Nanobody variants against a DUF433 domain-containing protein from Hymenobacter

The target is a DUF433 domain-containing protein from Hymenobacter, with this sequence: MVITENCLWGQPRLENRRLAVGDIVSQIDINSTIYEALQDYEITLQQARQALHYCRTLQCVKDKPIKFCHNCTLRVQQEGEADGDEQDNWKRADRLFREYFP
The starting nanobody, numbered sequentially along the chain shown: QVQLQESGGGLVQAGGSLRLSCAASGRISSIERIGWFRKAPGKEREFVAAILWKTGSIYYADSVKGRFAFSRDNAKNTVYLQMNSLKPEDTAVYYCVAEVRDYYYGYGYDYDDYWGQGTQVTVSS

Here is the predicted structure of the unmutated complex.
Amino acid sequence: MVITENCLWGQPRLENRRLAVGDIVSQIDINSTIYEALQDYEITLQQARQALHYCRTLQCVKDKPIKFCHNCTLRVQQEGEADGDEQDNWKRADRLFREYFP
Amino acid sequence: QVQLQESGGGLVQAGGSLRLSCAASGRISSIERIGWFRKAPGKEREFVAAILWKTGSIYYADSVKGRFAFSRDNAKNTVYLQMNSLKPEDTAVYYCVAEVRDYYYGYGYDYDDYWGQGTQVTVSS
């Protein structure tokens, strides 16, 4: 039930899984409901809640240069694509969290 | 299932330049990101620069921003690290590293890291 950044690239993932927080956040609303995602990813409701909360509160390690997910620009802006809209994972995570865990 | 071959290291005076190359072969379509780490004697391994393969987004460690430039040649499946304004503190073995997907999402998605052999960069005063 714990999110860890203890890996080579520092990408937040479920402990004892290689399933990244960014993967969980990006797929729930696009391809399935949260409950379908629980089955597809073989995760618990609590694990999904923790992943969404982790991302929406920006708990990932600050000031690291490594971009943790494809859509998150908060950590590196030098050579990346400009954005800041609904495509950011943390904004998406906040919307989903508020929807499913009010 | 991904092989990485680095080249371009060497000895250079402070203020000089070197260009590192990393040629990727094998299952390169499964690369999620590729980049450079370095290891100096007595120090922990340090991230240098990387590219997210799908988006093309490039990012750098603060210690090298403005001095190093990362680029990619898709036709040759090769990434480059142009290192300018080199300092003695840049002395290290530089490793090319690729994060590779083994499964698509929804089946216990798995990422592996593949390492090159390393190439020595030595910056003299």

Structures and outcomes here are all computed: each effect comes from a structure prediction model's view of the interface, and no experiment has confirmed any of them.

The first variant makes two substitutions in the starting design, Gly35Ser in CDR1 and Tyr59Val in CDR2. Note: the pair is expected to weaken the complex with the target. Serine adds a small polar group at 35, and valine removes an aromatic ring and its hydroxyl at 59. Neither the starting design nor the variant is placed reliably on the target, so the contacts cannot explain the result. The starting design remains the running best.

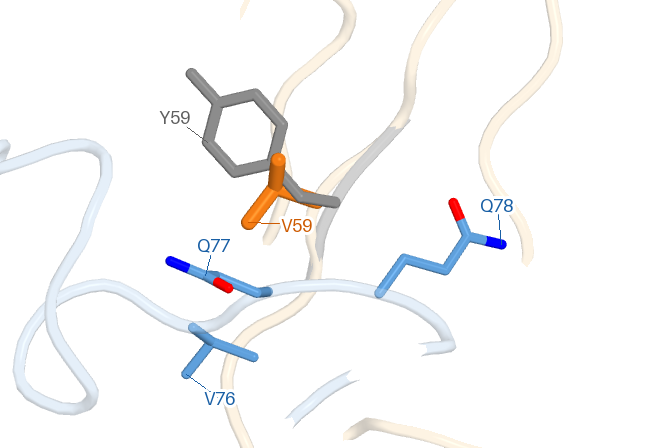
Close-up of Tyr59Val, with the old binder laid onto the new pose: old side chain gray, new one orange, and target residues Val76, Gln77 and Gln78 blue. Here and below, any dashes link polar atoms that lie close in one sampled model; the description keeps to bonds found in a majority of the models.

The next variant carries Ser57Gly in CDR2 and Tyr105Pro in CDR3. With these substitutions, the binder is predicted to form an interaction that matches that of the running best. Gly57 and Pro105 have no lasting contact with the target in the new model, and the old pose is too uncertain for a comparison. The starting design is kept.

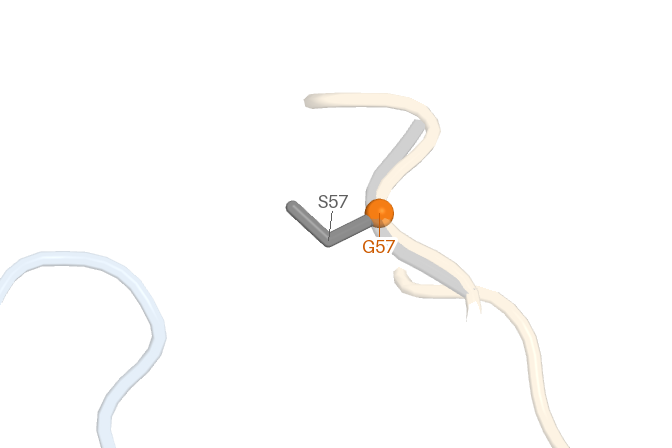
Close-up of Ser57Gly, with the old binder laid onto the new pose; no target residue is close enough to be drawn.

Two CDR3 substitutions follow, Tyr107Arg and Tyr109Pro. Applied to this binder, they are predicted to be beneficial for binding the target, and the variant becomes the running best. Pro109 now lies against the target's Leu19, Asp23 and Tyr41, where its apolar ring probably suits the leucine and the tyrosine. Arg107 makes a hydrogen bond to target Arg17 through its backbone, although its side chain brings a second positive charge close to that arginine. The two changes are not separated, so neither can claim the gain.

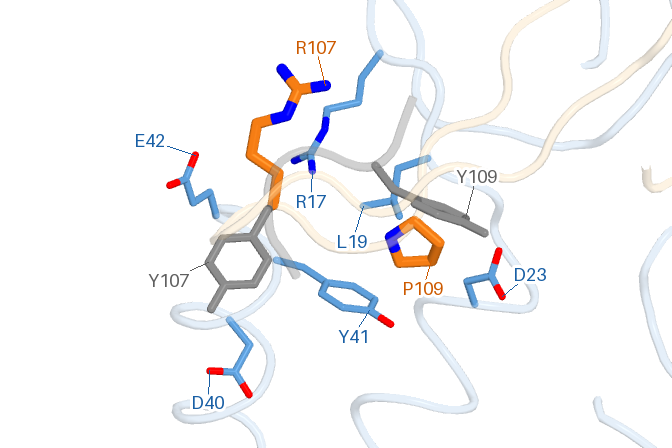
Close-up of Tyr109Pro and Tyr107Arg with target residues Arg17, Leu19, Asp23, Asp40, Tyr41 and Glu42.

This variant pairs Gly108Asn with Asp110Ser, both in CDR3. Note: the substitutions are expected to leave the complex with the target unchanged. Gly108 has only slight contact with the target's Asp40 and Tyr41, while Asn108 sits firmly against Tyr41. Asp110 forms a salt bridge with target Arg17 and rests on Arg18; uncharged Ser110 cannot keep the salt bridge and only grazes Arg18. New contacts from binder Leu52 to His70, Arg107 to Asp40 and Tyr111 to Asp23 may offset that loss. The running best is unchanged.

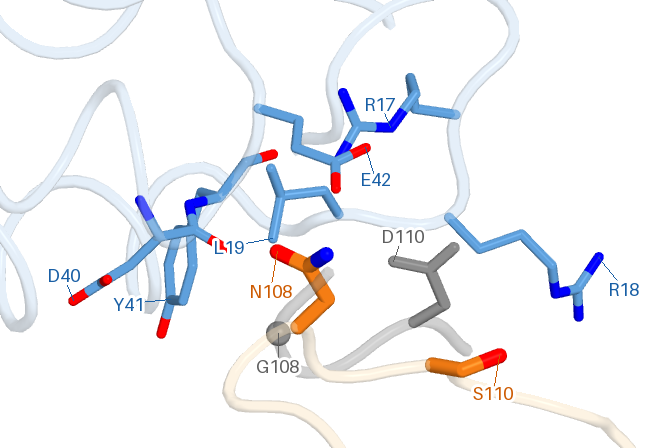
Close-up of Gly108Asn and Asp110Ser with target residues Arg17, Arg18, Leu19, Asp40, Tyr41 and Glu42.

Next come Arg33Gly in CDR1 and Gly108Ser in CDR3. The variant is predicted to form an interaction that matches that of the running best. Arg33 lies against the target's Trp9 and Phe68, and glycine, with no side chain, gives up both contacts. Ser108 gains a hydrogen bond to Arg17 and packs against Tyr41, which may compensate. Nearby, binder Val97 moves from Trp9 to Leu8, and Asp113 loses its hydrogen bond to Trp9. The variant is not carried forward.

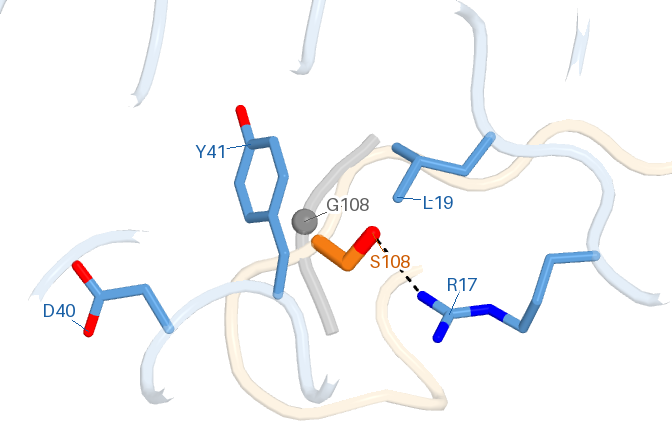
Close-up of Gly108Ser with target residues Arg17, Leu19, Asp40 and Tyr41.

The next two substitutions are both in CDR2: Leu52Glu and Thr55Tyr. Applied to this binder, they are predicted to be beneficial for binding the target, and the variant is the new running best. Leu52 packs against the target's Leu74; Glu52 instead hydrogen-bonds to His70. Thr55 has no lasting contact, whereas Tyr55 lies against the same histidine. His70 is both polar and aromatic, so it plausibly suits both newcomers, though their shares of the gain are unknown.

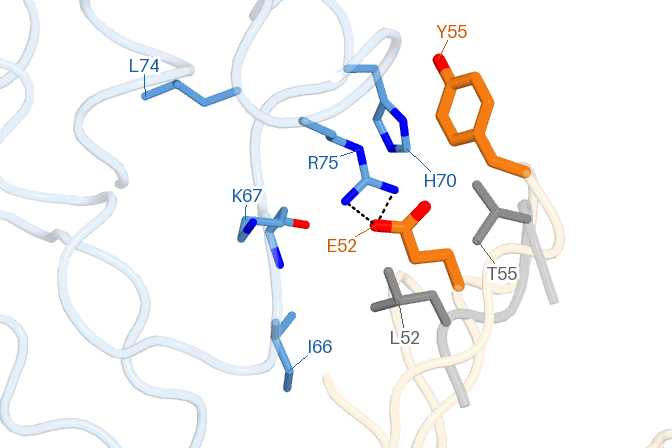
Close-up of Leu52Glu and Thr55Tyr with target residues Ile66, Lys67, His70, Leu74 and Arg75.

This variant carries Tyr104Phe and Arg107Asn in CDR3. Note: it is expected to leave the complex with the target unchanged. Residue 104 has no lasting contact before or after. Asn107 keeps the backbone hydrogen bond to target Arg17 and the packing on Glu42, but loses the packing on Arg17 along with the crowding of like charges. The retained contacts do not need a charged side chain, which may be why little changes. The running best stands.

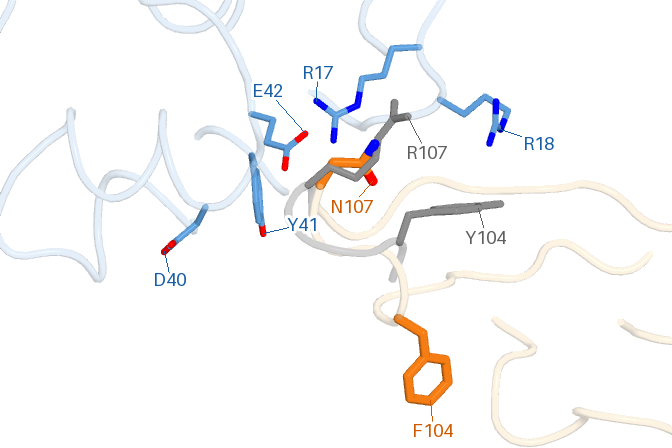
Close-up of Arg107Asn and Tyr104Phe with target residues Arg17, Arg18, Asp40, Tyr41 and Glu42.

Tyr59Leu in CDR2 is combined here with Gly106Asp in CDR3. The binder is predicted to form an interaction weaker than that of the running best. Tyr59 packs on the target's Ile66 and Lys67 and hydrogen-bonds to the backbone of Lys67. Leu59 still packs, now on Ile66 and Phe68, but has no polar group to replace that bond, a likely part of the loss. Asp106 stays at the edge of the interface, close to the acidic Asp40 and Glu42. The variant is set aside.

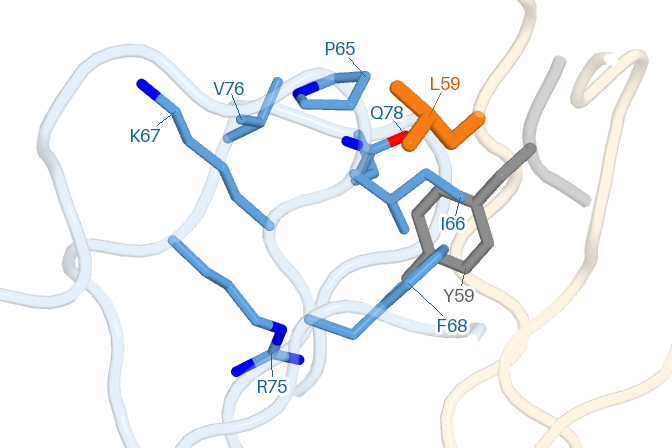
Close-up of Tyr59Leu with target residues Pro65, Ile66, Lys67, Phe68, Arg75, Val76 and Gln78.

Another variant has Tyr59Met in CDR2 and Tyr111Asn in CDR3. Applied to this binder, the pair is predicted to be detrimental to binding the target. Met59 keeps the packing on Ile66 and Lys67 but not the hydrogen bond. Tyr111 packs on the target's Gln11, Arg13 and Ala20, and hydrogen-bonds to Asp23 and, through its backbone, to Arg18. Asn111 only brushes Arg13 and Arg18, probably because it is smaller and has no ring. The pose also shifts, and Pro109 loses Leu19 and Asp23. The running best is retained.

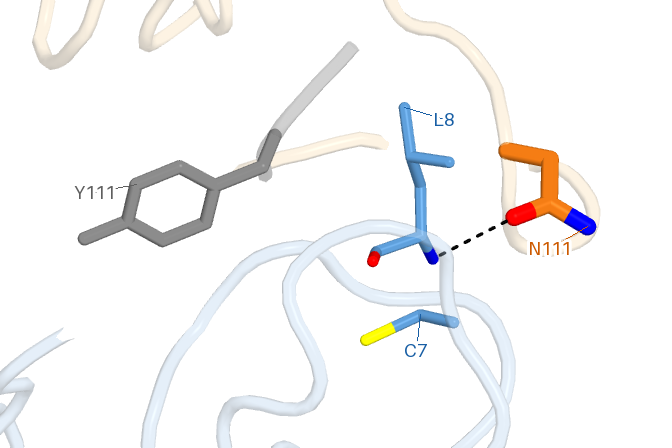
Close-up of Tyr111Asn, with the old binder laid onto the new pose, and target residues Cys7 and Leu8.

The substitutions now are Gly35Val in CDR1 and Pro109Trp in CDR3. Note: together they are expected to weaken the complex with the target by a large margin. Val35 gains packing on the target's Trp9, where Gly35 has only a marginal contact. Trp109 gives up proline's packing on Leu19, Asp23 and Tyr41, leaving a backbone hydrogen bond to Arg17. The pose shifts, and binder Tyr59 and Val97 lose their packing on Ile66 and Trp9. Tryptophan may simply be too bulky for proline's place. Nothing is carried forward.

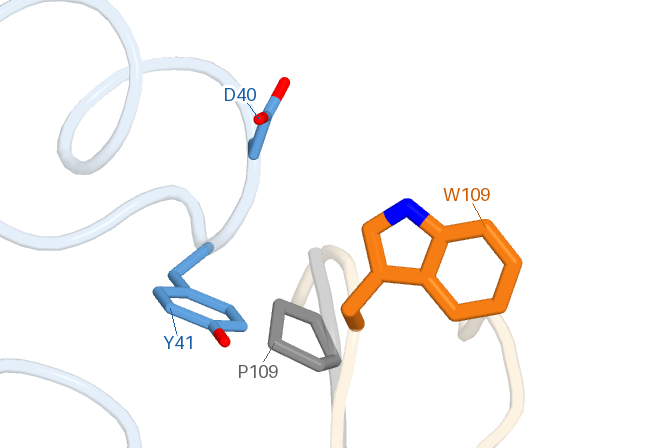
Close-up of Pro109Trp, with the old binder laid onto the new pose, and target residues Asp40 and Tyr41.

Glu52Asn in CDR2 is tried with Arg101Asn in CDR3. The variant is predicted to form an interaction weaker than that of the running best. Glu52 loses its hydrogen bond to target His70, and Arg101 its salt bridge with target Asp23; neither asparagine makes a lasting contact. Asparagine carries no charge, so it cannot rebuild the salt bridge. The pose shifts as well, and Tyr55 comes away from His70. The running best does not change.

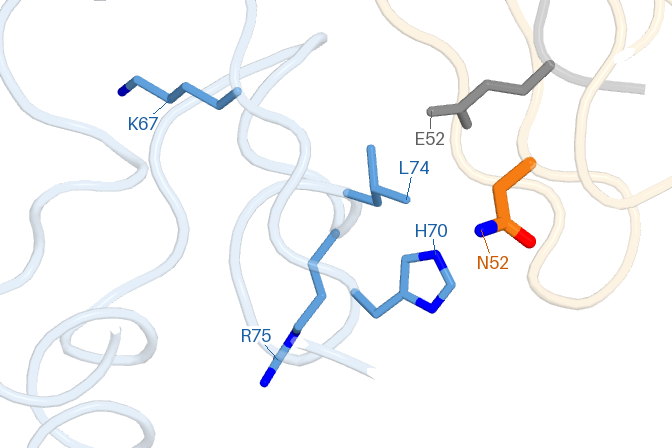
Close-up of Glu52Asn with target residues Lys67, His70, Leu74 and Arg75.

Ser57Gly and Tyr105Pro, already seen in the starting design, are now made in the running best. Applied to this binder, they are predicted to be neutral for binding the target, as before. Residue 57 has no lasting contact either way, and Tyr105 has only a slight one with target Glu42, which proline loses. With so little contact at either position, there is probably little to lose. The running best is kept.

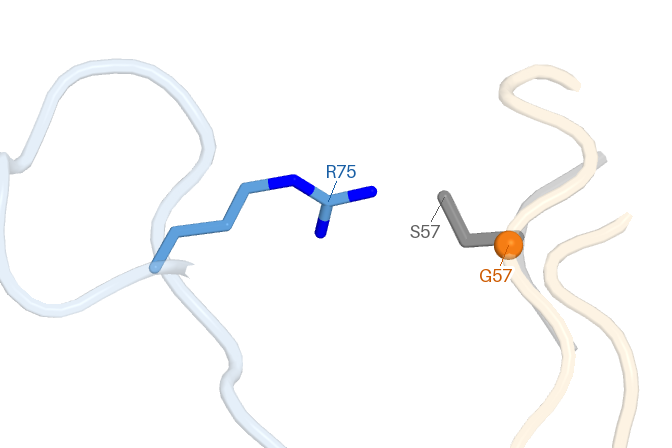
Close-up of Ser57Gly with target residue Arg75.

This variant joins two CDR3 substitutions, Arg101Gly and Pro109Ser. Note: it is expected to weaken the complex with the target. Gly101 has no side chain with which to hold Asp23, so the salt bridge goes. Ser109 keeps only a faint contact with Leu19, where Pro109 packs on Leu19, Asp23 and Tyr41. Binder Asp113 gains a salt bridge with Arg18, but Glu99 loses one with Arg13. Which substitution costs more is unclear, and the variant is dropped.

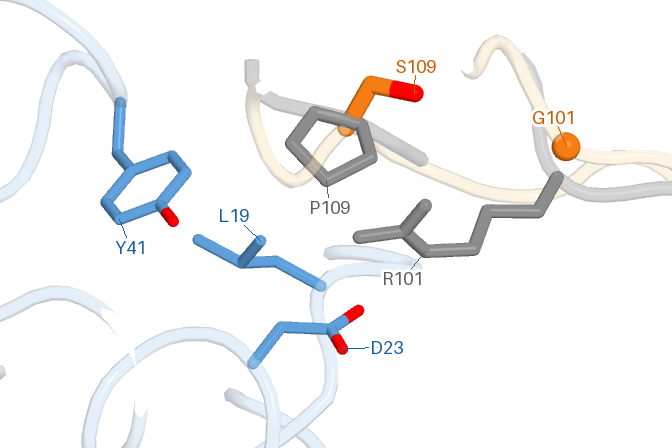
Close-up of Pro109Ser and Arg101Gly with target residues Leu19, Asp23 and Tyr41.

Tyr55Thr in CDR2 is paired with Arg107Tyr in CDR3. The binder is predicted to form an interaction weaker than that of the running best. Tyr55 packs on target His70, and Thr55 barely reaches it; the missing aromatic ring is a plausible cause. Tyr107 keeps the backbone hydrogen bond to Arg17 and the packing on Glu42, and removes the nearby like charge. The running best stays in place.

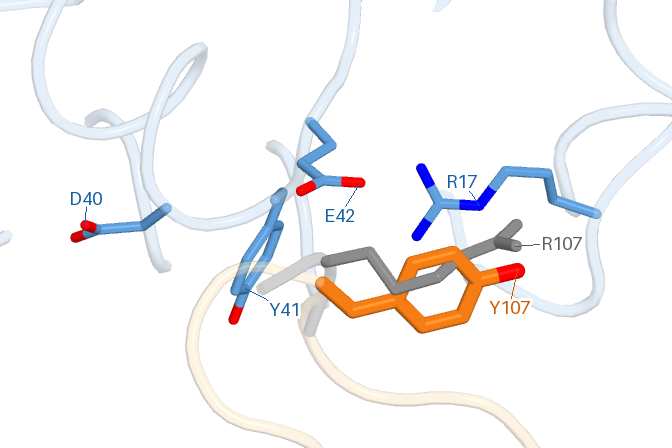
Close-up of Arg107Tyr with target residues Arg17, Asp40, Tyr41 and Glu42.

Two neighbouring CDR1 positions change next, Ile34Arg and Gly35Val. Applied to this binder, the pair is predicted to be detrimental to binding the target. Ile34 has a marginal contact with target Trp9 that Arg34 lacks, while Val35 packs on that tryptophan. The pose shifts: binder Phe47 gains Trp9, but Arg33 and Asp113 lose it. These mixed contacts do not clearly explain the result. The running best is unaltered.

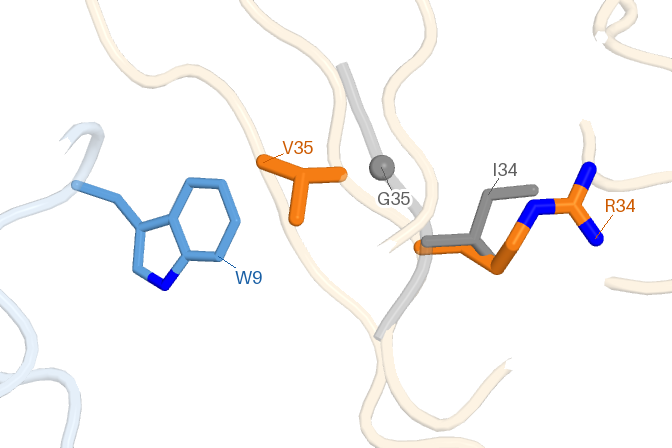
Close-up of Gly35Val and Ile34Arg, with the old binder laid onto the new pose, and target residue Trp9.

The next CDR3 substitutions are Glu99Ile and Asp110Glu. Note: they are expected to strengthen the complex with the target by a large margin, and the variant becomes the running best. Glu99 packs on the target's Trp9 and forms a salt bridge with Arg13. Ile99 gives up the salt bridge and packs on both Leu8 and Trp9, apolar neighbours that probably suit it better. Glu110 keeps the negative charge, with its salt bridge to Arg17 and packing on Arg18. The pose shifts, and Arg33 gains hydrogen bonds to Gln11 and the backbone of Leu8. The two effects remain unseparated.

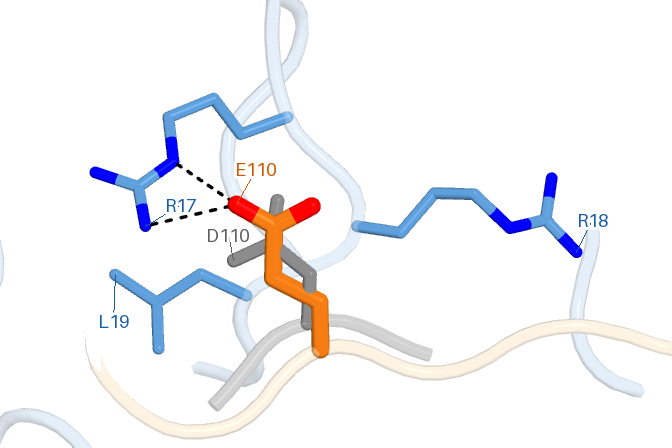
Close-up of Asp110Glu with target residues Arg17, Arg18 and Leu19.

Arg101His and Gly106Thr, both in CDR3, make up this variant. It is predicted to form an interaction much weaker than that of the running best. His101 keeps a hydrogen bond to target Asp23 but not arginine's salt bridge, perhaps because histidine is often uncharged. Thr106 has just a slight contact with Asp40. Elsewhere, Arg33 loses its bond to the backbone of Leu8, and Arg107 a backbone-to-backbone bond with Asp40. The running best is not replaced.

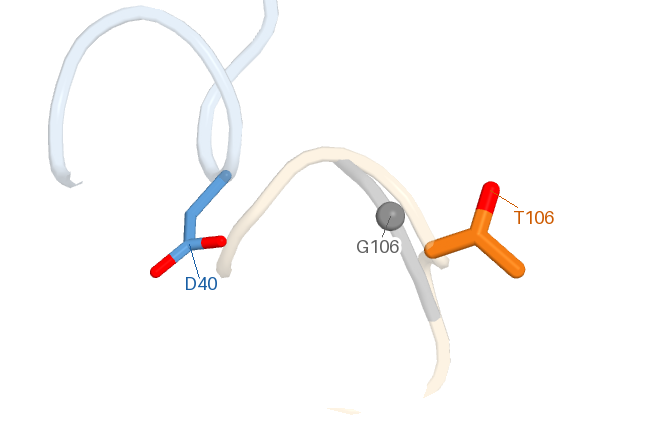
Close-up of Gly106Thr with target residue Asp40.

The overall best is therefore the variant that introduced Glu99Ile and Asp110Glu, which also carries Tyr107Arg, Tyr109Pro, Leu52Glu and Thr55Tyr. It is predicted to bind far better than the starting design, and its modelled interface is confident. Its sequence: QVQLQESGGGLVQAGGSLRLSCAASGRISSIERIGWFRKAPGKEREFVAAIEWKYGSIYYADSVKGRFAFSRDNAKNTVYLQMNSLKPEDTAVYYCVAIVRDYYYGRGPEYDDYWGQGTQVTVSS

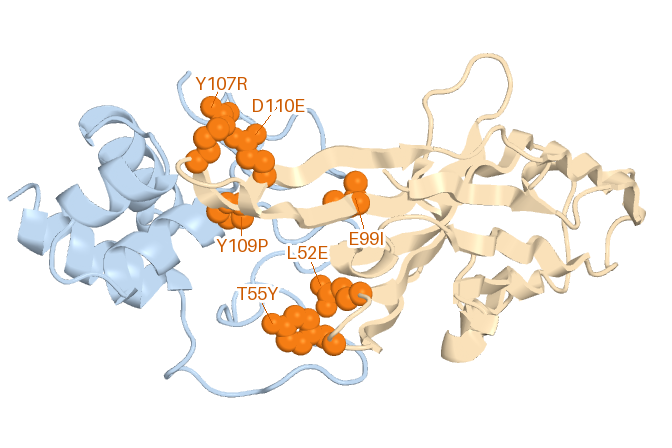
The whole final complex, with the target pale blue, the binder pale orange, and the side chains that differ from the start shown as orange spheres.

The predictions favor a binder that meets three parts of this target. Around Leu8 and Trp9, they favor apolar side chains such as Ile99 and Val97, with Arg33 alongside; still, the two variants that put valine at 35 to pack on Trp9 both fare worse, each with a second change. Around Ile66, Lys67 and His70, they favor tyrosine at 59 and 55 and glutamate at 52. Valine, leucine and methionine at 59 all come out worse, always in company. Along the stretch from Arg17 to Asp23, and at Tyr41, charges should be opposite: an acid at 110 for Arg17, Asp112 and Asp113 for Arg18, and arginine at 101 for Asp23. Asparagine, glycine and histidine at 101 all accompany losses. Compact, apolar Pro109 and a tyrosine at 111 complete this part.

Best avoided are a bulky tryptophan or a small polar serine at 109, and any change that removes the charge at 101. Gly106 is best left alone, since both variants that alter it do worse. Positions 57, 105 and 108 look tolerant of the changes tried, and 107 accepts asparagine. Because every variant changes two positions at once, these are leanings drawn from predictions, and single substitutions would be needed to separate the effects.